# Substitutions in a minibinder against a YwqI/YxiC family protein

The target was a YwqI/YxiC family protein from Oceanobacillus.

Target sequence: MSEIKVVQSAVEKALSELRASTTALETSFAKEIQGQNQLDMVDKLNEIRQNYETILATYQALLLQNIESTSKSVETLKQTDERITSSIRQLR

Starting binder: YDAIVDLLDLFEDRNEVLKYFQRIMKDFLKEAESSEDDNEAIKESLKFFIEDLKPLQKEPADRGIEGLAEEVEPIIEEVKELKEEIEEIDEEE

Predicted starting complex, target first:
Amino acid sequence: MSEIKVVQSAVEKALSELRASTTALETSFAKEIQGQNQLDMVDKLNEIRQNYETILATYQALLLQNIESTSKSVETLKQTDERITSSIRQLR
Amino acid sequence: YDAIVDLLDLFEDRNEVLKYFQRIMKDFLKEAESSEDDNEAIKESLKFFIEDLKPLQKEPADRGIEGLAEEVEPIIEEVKELKEEIEEIDEEE
């Protein structure tokens, strides 16, 4: 196996694992804050929670977009390598 | 390929920052659930929540999540205000 194919395989595995890990990140919290004695406090805590969820979802989406862009770049590099390998065979 | 490996390291670091950011709220909500009627326990939980968020403000832009520090600052301020409101209630309000 050539060094290029070993690097490509490692990069593809790392991208797949990163995509899975980023996708698994929960961006909504299942437990709402409940308080029976201080409704204004509960409302404010839930507003903070909702803002937190929005920030998480925004940055998760940005990271997933960056992973997608990098995956496309890796695919382009793979296609370039295949064309070079094919051209070498023809020259023989 | 060296540039792509560097990007993967950056993306891994950013994913770990997001996991940390998510974990902070998850831990806070668990503590708040246990302490619903205990204002001192809630104040302590808010203190730890603030302390856990502060490192996110110090992350270098090139190693952390760009812009997250700016989003974290308002959250810290809102939590401080809530903690002060609870302290006022404890003072016979």

Every structure and effect described here was predicted, and none was measured.

## Helix 1 and the helices beside it

The first mutant combined N15Y, L68I and E78Q. Binder N15 had touched target L18 and hydrogen-bonded to target S21 and T22, while L68 lay against target Y59 and E78 against target I48. This variant was predicted to bind about as tightly as the parent sequence (the best design so far), which stayed in place. Y15 traded its hydrogen bonds for packing and Q78 gained one to target N51, so gains and losses may have cancelled.

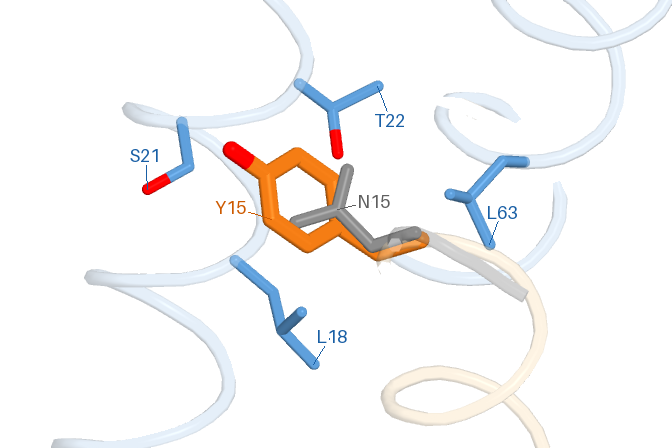
N15Y beside target L18, S21 and T22, with the old side chain gray, the new one orange and target residues blue. Dashes in these pictures mark polar contacts in a single prediction; some don't hold up in repeat predictions, and the text doesn't count them.

Next came K26R, F49A and L53E. K26 had only grazed target F29, whereas F49 and L53 both rested on target Y52. The modelled complex was far weaker than with the parent sequence. No reliable binding arrangement emerged, perhaps because the hydrophobic cover for target Y52 had become a gap and a charge.

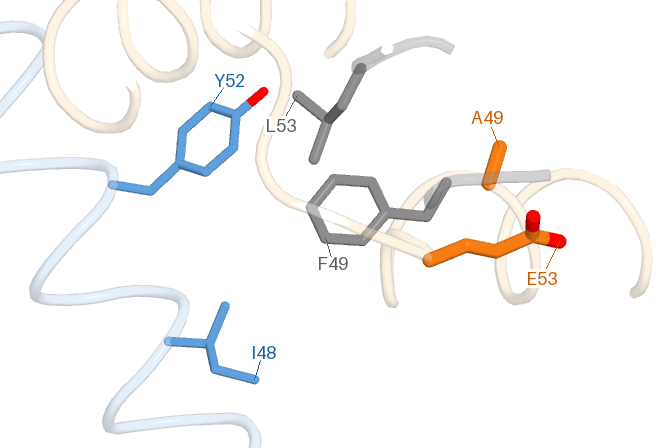
F49A and L53E near target I48 and Y52, with the mutant laid onto the earlier pose.

F11L, Q22R and K26E all fell in helix 1. F11 had touched target L18, L63, N66, I67 and T70, Q22 had met target L25, F29 and L56, and K26 was peripheral. The predicted hold was neither tighter nor looser, and the parent sequence stayed. R22 formed a salt bridge with target E26, possibly offset by the smaller L11 losing target L18 and T70.

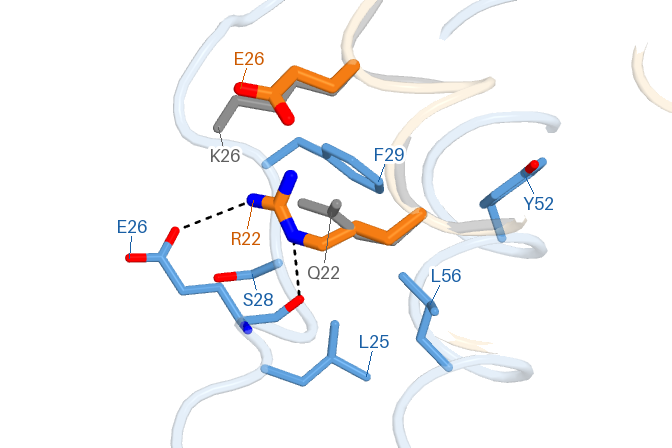
Q22R and K26E with target L25, E26, F29 and L56.

F21E, K26L and I75E replaced the peripheral lysine and two residues lying against target Y52 and I55, of which F21 also reached target L56. Together they made for a far worse predicted binder. It could not be placed with confidence, plausibly because burying carboxylates on a hydrophobic surface strips away their water without offering a countercharge.

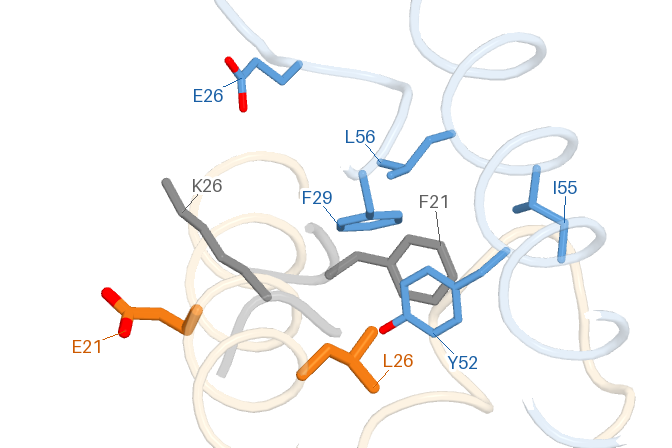
F21E and K26L, overlaid on the earlier pose, near target F29, Y52, I55 and L56.

## The rim and the N-terminal end

V5P, N39P and E85D altered the edges, where V5 had brushed target V11, N39 had hydrogen-bonded to target Q38 and E85 had paired with target K44. This mutant was a keeper, predicted to bind better, and became the parent sequence. Neither proline made a lasting contact, D85 kept the salt bridge despite nearby target D40, and binder L8 picked up target A14. These contacts did not explain the gain.

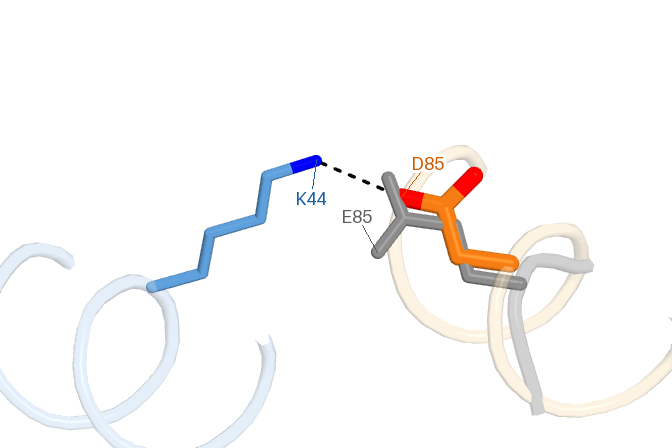
E85D beside target K44.

With F11L, L68I and L82Y, the contacts at stake were those of F11 around target I67, L68 with target Y59, and L82 with target M41, K44 and L45. The computed verdict for binding was essentially no change, so the set was not kept. L11 again reached less of the target, while Y82 preserved the packing and added a hydrogen bond to the backbone of target M41, which may have compensated.

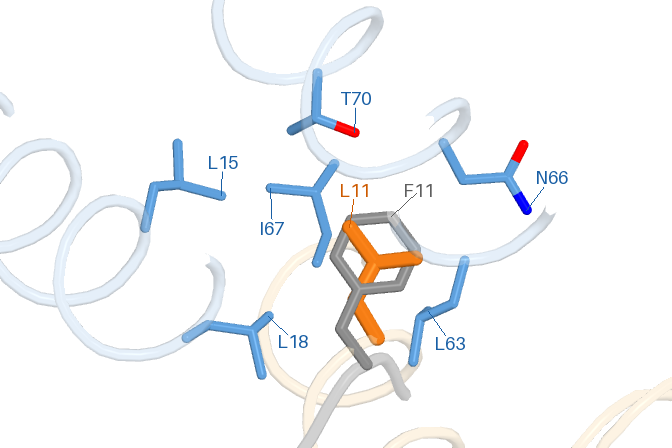
F11L among target L18, L63, N66, I67 and T70.

Another mutant joined Y1F, F11L and F21A. Y1 had no stable contact by then, F11 lay around target I67, and the F21 ring covered target Y52, I55 and L56. Predicted binding was tighter than for the parent sequence, and all three substitutions were carried forward. F1 skimmed target L77, L11 gave up only target L18, and A21 lost the ring's packing but kept a backbone hydrogen bond to target Y52. Neither lost ring seemed essential, though the source of the gain was unclear.

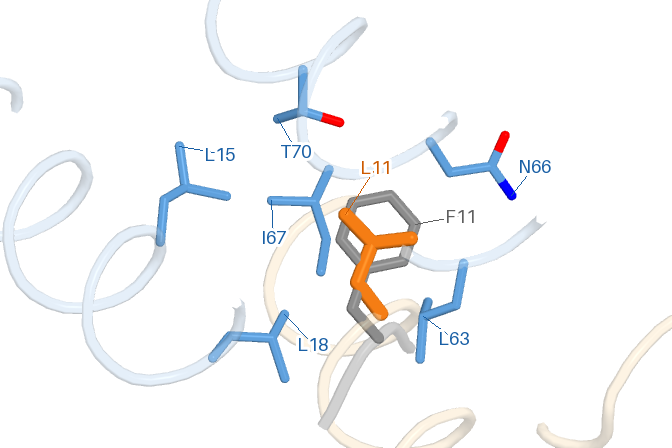
F11L with target L15, L18, L63, I67 and T70.

## Around target L25, L56 and Y59

L18Y, E36L and V79Y followed. Binder L18 had sat among target L25, Y59 and L63, with E36 on target Q34 and V79 on target I48. The complex was predicted to hold less tightly than that of the parent sequence. Y18 hydrogen-bonded to the backbone of target E26, L36 found target I33 and V42, and Y79 stayed on target I48. Binder N15 lost packing, however, hinting that the added bulk disturbed the fit nearby.

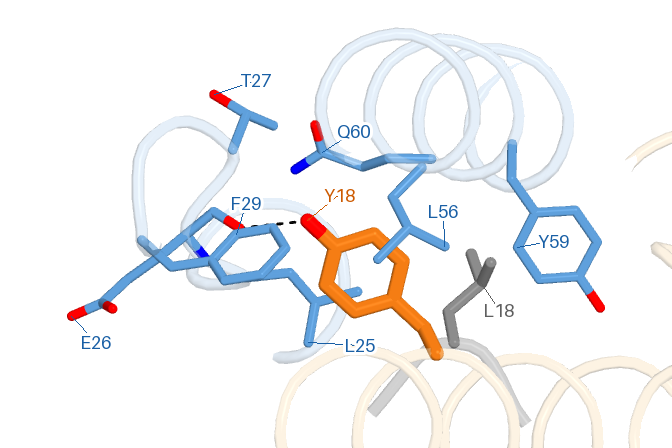
L18Y amid target L25, E26, L56, Y59 and Q60.

Before V17L, Q22L and E71M, V17 had made no steady contact, Q22 had lain on target L25, F29 and L56, and E71 on target I55 and Y59. The modelled hold became tighter, and this mutant took over as the parent sequence. L22 added target E26 and T27, M71 added target T58, and L17 just reached target Y59. Matching hydrophobic surfaces with nonpolar side chains probably helped, though no one substitution could be credited.

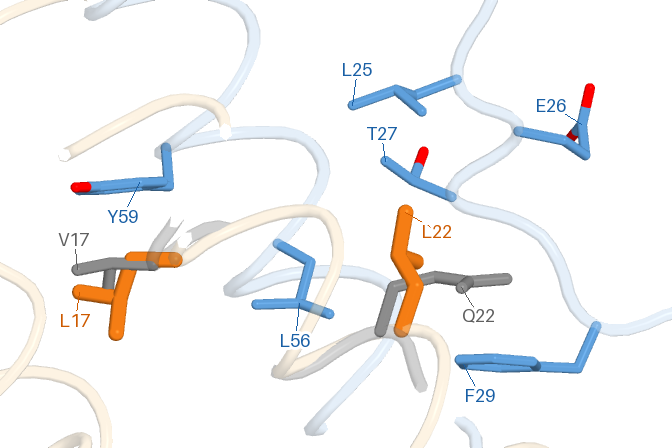
Q22L and V17L with target L25, T27, F29, L56 and Y59.

L17M, L18Q and L82R replaced three leucines. L17 had grazed target Y59, binder L18 had nestled among target L25, L56, Y59 and Q60, and L82 had met target M41, K44 and L45. Against this target, they made for a far worse binder in the prediction. No dependable pose was found. A polar amide in a greasy site and an arginine beside target K44 were both plausible causes.

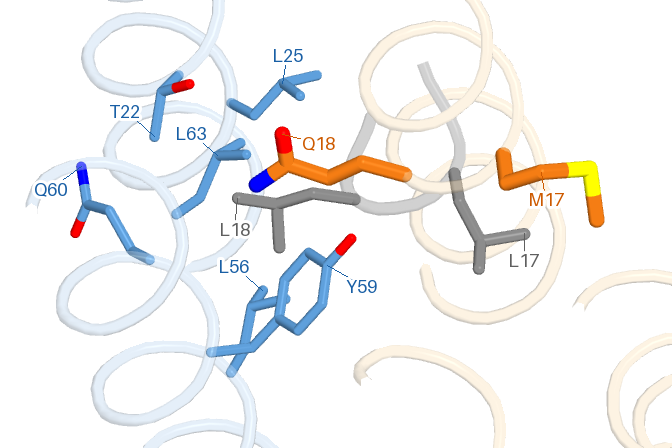
L18Q and L17M near target L25, L56, Y59 and Q60.

I65L, E66D and I75L involved two loop residues, touching target N66 and L62 respectively, and a helix 3 residue on target N51, Y52 and I55. Predicted binding showed no real gain or loss, and the parent sequence remained. Each new residue kept its partners, with L75 adding target I48, presumably because the chemistry had hardly changed.

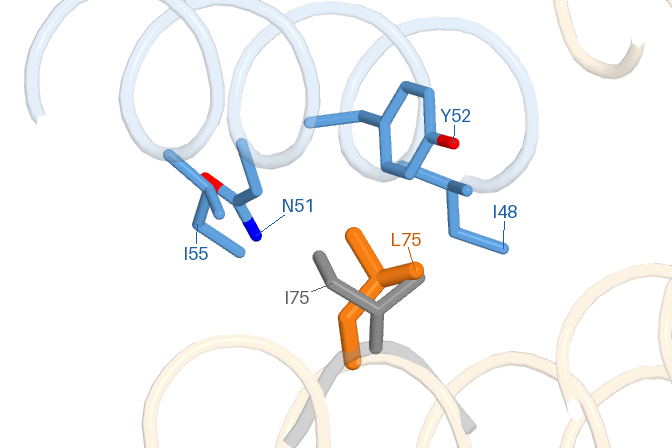
I75L against target I48, N51, Y52 and I55.

L11F, L18F and L56Y put rings in place of binder leucines. Position 11 had touched target L63, N66 and I67, position 18 had occupied the site between target L25 and Y59, and position 56 had barely reached target Y52. The computed verdict was a large impairment of binding, with no trustworthy pose. Since earlier designs had accommodated F11, crowding at 18 or 56 seemed the likelier cause.

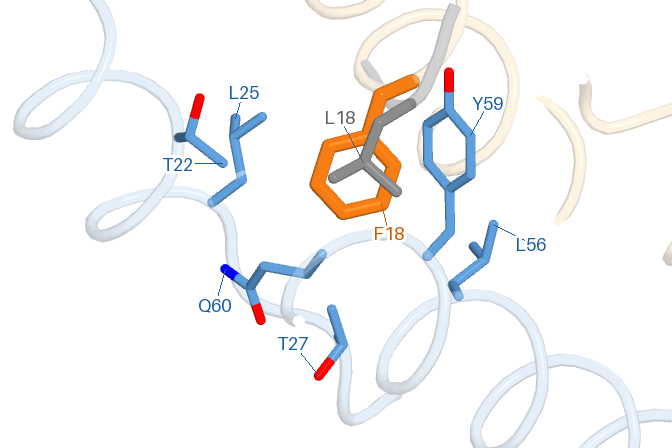
L18F among target L25, L56, Y59 and Q60.

## Target F29 and the helix 3 face

F1L, L22W and I86Y came next. F1 had rested on target L77, L22 on target L25, E26, T27, F29 and L56, and I86 on target M41. This variant was expected to bind less tightly than the parent sequence. L1 and Y86 kept their partners, but W22 retained only target F29 and L56, suggesting that the broad indole fitted less well than leucine.

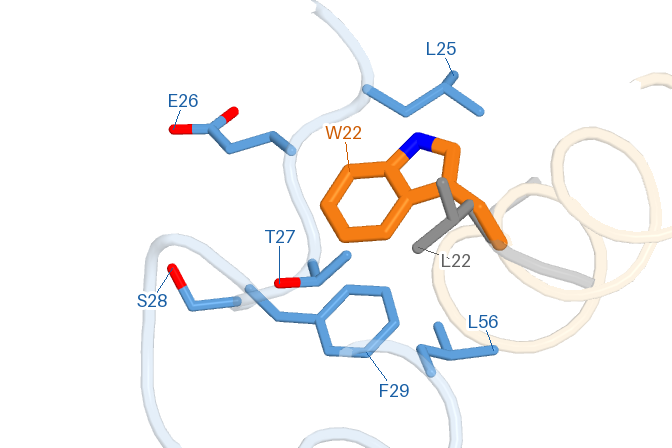
L22W beside target L25, T27, F29 and L56.

For R14Y, L29D and M71I, the old partners were target Y59 and L63 for R14, target F29, I33 and R49 for L29, and target I55, T58 and Y59 for M71. The predicted complex was much weaker than that of the parent sequence. D29 formed a salt bridge with target R49 but lost target I33, Y14 kept only target Y59, and I71 touched only target L62. The ion pair apparently could not repay the lost packing.

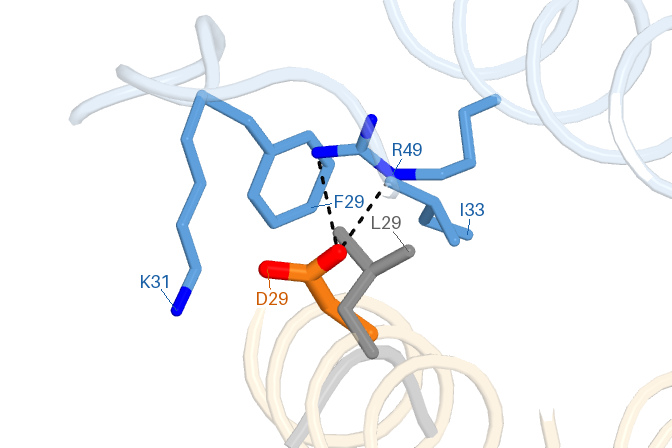
L29D with target F29, K31, I33 and R49.

L18Y, A21V and I75Y enlarged three central residues. Binder L18 had lain between target L25 and Y59, A21 against target L56, and I75 against target N51, Y52 and I55. The computed hold was far looser. Yet Y18 and Y75 hydrogen-bonded to the target backbone at E26 and I48, and V21 added packing with target Y52. Binder L11, R14 and N15 each lost some packing, so the extra volume may have shifted helix 1.

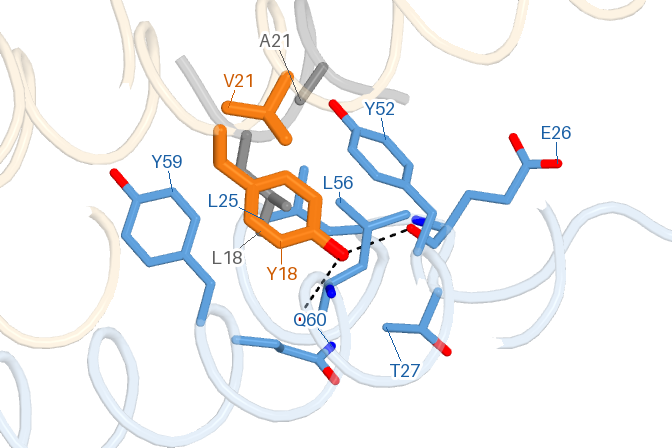
L18Y and A21V near target L25, E26, Y52, L56 and Y59.

L8I, L68I and M71K were tried together. L8 had touched target V11, A14 and L15, L68 target L56 and Y59, and M71 target I55, T58 and Y59. They made for a worse predicted binder. I8 preserved its contacts, but I68 lost target L56 and K71 kept only target I55. Thinner hydrophobic cover from helix 3 was a likely reason.

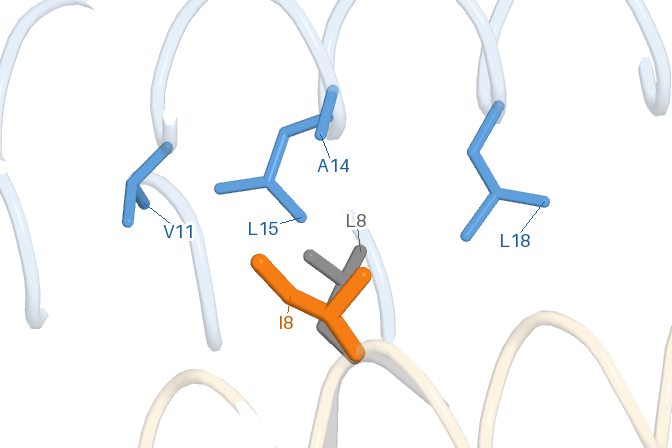
L8I beside target V11, A14 and L15.

## Mid-helix 1 and the end of helix 3

In the parent of the A3N, N15Y and L82V mutant, A3 had no regular partner, N15 touched target L18 and hydrogen-bonded to target S21 and T22, and L82 met target M41, K44 and L45. This one was kept as the new parent sequence, with better predicted binding. Y15 spread over target L18, S21, T22 and L25, V82 touched target K44 and I48, and N3 stayed uninvolved. The ring's coverage may have helped, but N15Y had also appeared in a neutral mutant, so its companions or background probably mattered.

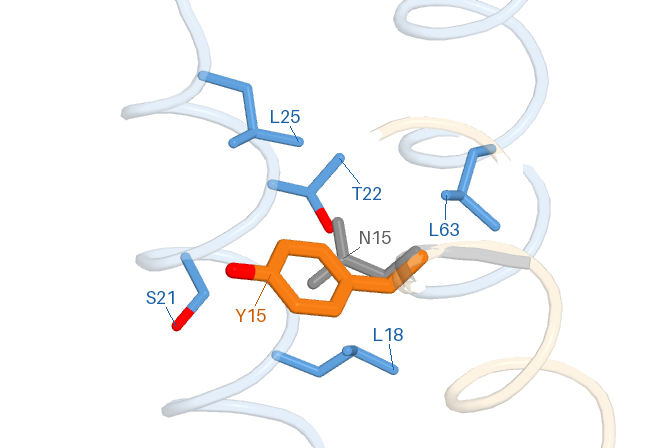
N15Y with target L18, S21, T22 and L25.

L18R, E33K and I86S altered the leucine between target L25 and Y59, the glutamate paired with target K31, and the isoleucine on target M41. The prediction was severely impaired binding. R18 hydrogen-bonded to target Q60 and the target backbone, K33 faced the like charge of target K31, and S86 scarcely reached target M41. Charge burial, repulsion and lost packing could all have contributed.

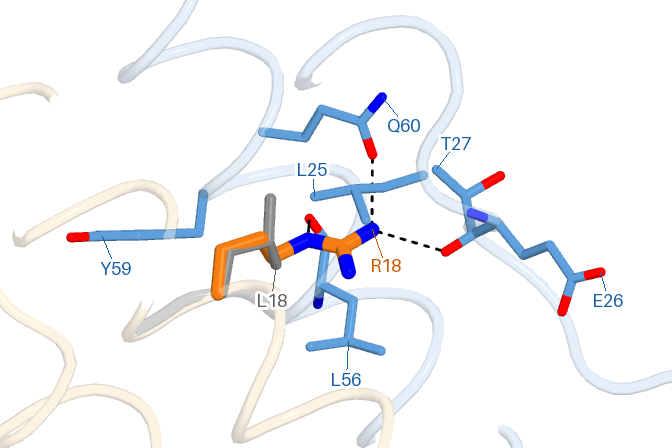
L18R amid target L25, E26, L56, Y59 and Q60.

L11K, Y15R and V79F changed the residues lying, respectively, on target N66, I67 and T70, across target L18, S21, T22 and L25, and on target I48. This variant was modelled as binding less tightly than the parent sequence. K11 hydrogen-bonded to target N66 and T70 and F79 added target L45, but R15 lost target T22 and L25 while bonding to target S21. The hydrogen bonds probably did not offset placing charges on a largely nonpolar surface.

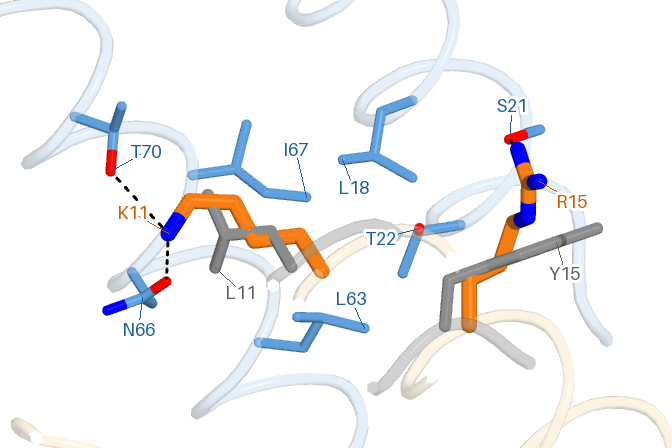
L11K and Y15R near target L18, S21, T22, N66 and T70.

## The interface as a whole

The best design carried Y1F, A3N, V5P, F11L, N15Y, V17L, F21A, Q22L, N39P, E71M, L82V and E85D. It was predicted to bind far better than the start, through a confidently modelled interface.

Final binder: FDNIPDLLDLLEDRYELLKYALRIMKDFLKEAESSEDDPEAIKESLKFFIEDLKPLQKEPADRGIEGLAEMVEPIIEEVKEVKEDIEEIDEEE

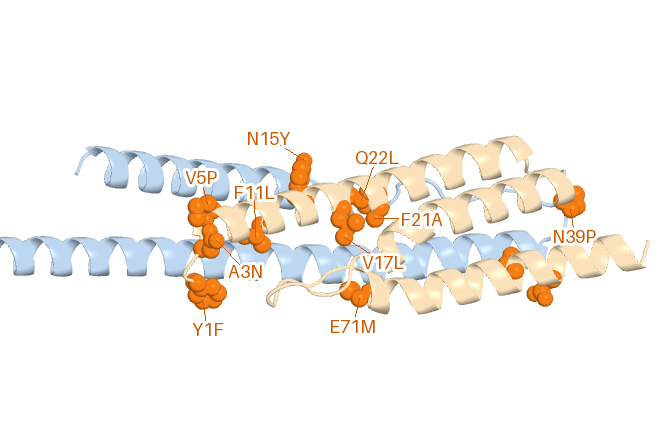
The final complex, with the target pale blue, the binder pale orange and side chains that differ from the start as orange spheres.

The predictions favored a long hydrophobic face on binder helices 1 and 3, although substitutions came in groups and each positional preference is an inference. On helix 1, that meant leucine at 11 against target I67, at 18 and 22 around target L25 and L56, and at 29 against target F29 and I33. Tyrosine suited position 15, and alanine sufficed at 21. Binder F49, L53 and an aliphatic residue at 75 surrounded target Y52, while methionine at 71 spanned target I55, T58 and Y59. At the edges, acidic residues at 33 and 85 paired with target K31 and K44.

The predictions disfavored new charges within the hydrophobic face, with R22 beside target E26 a tolerated exception, and rings at 18, 22, 75 or 79. Every mutant that replaced binder L18 fared worse, even when it gained hydrogen bonds. Overall they favored medium-sized nonpolar side chains in the center and complementary charges at the rim.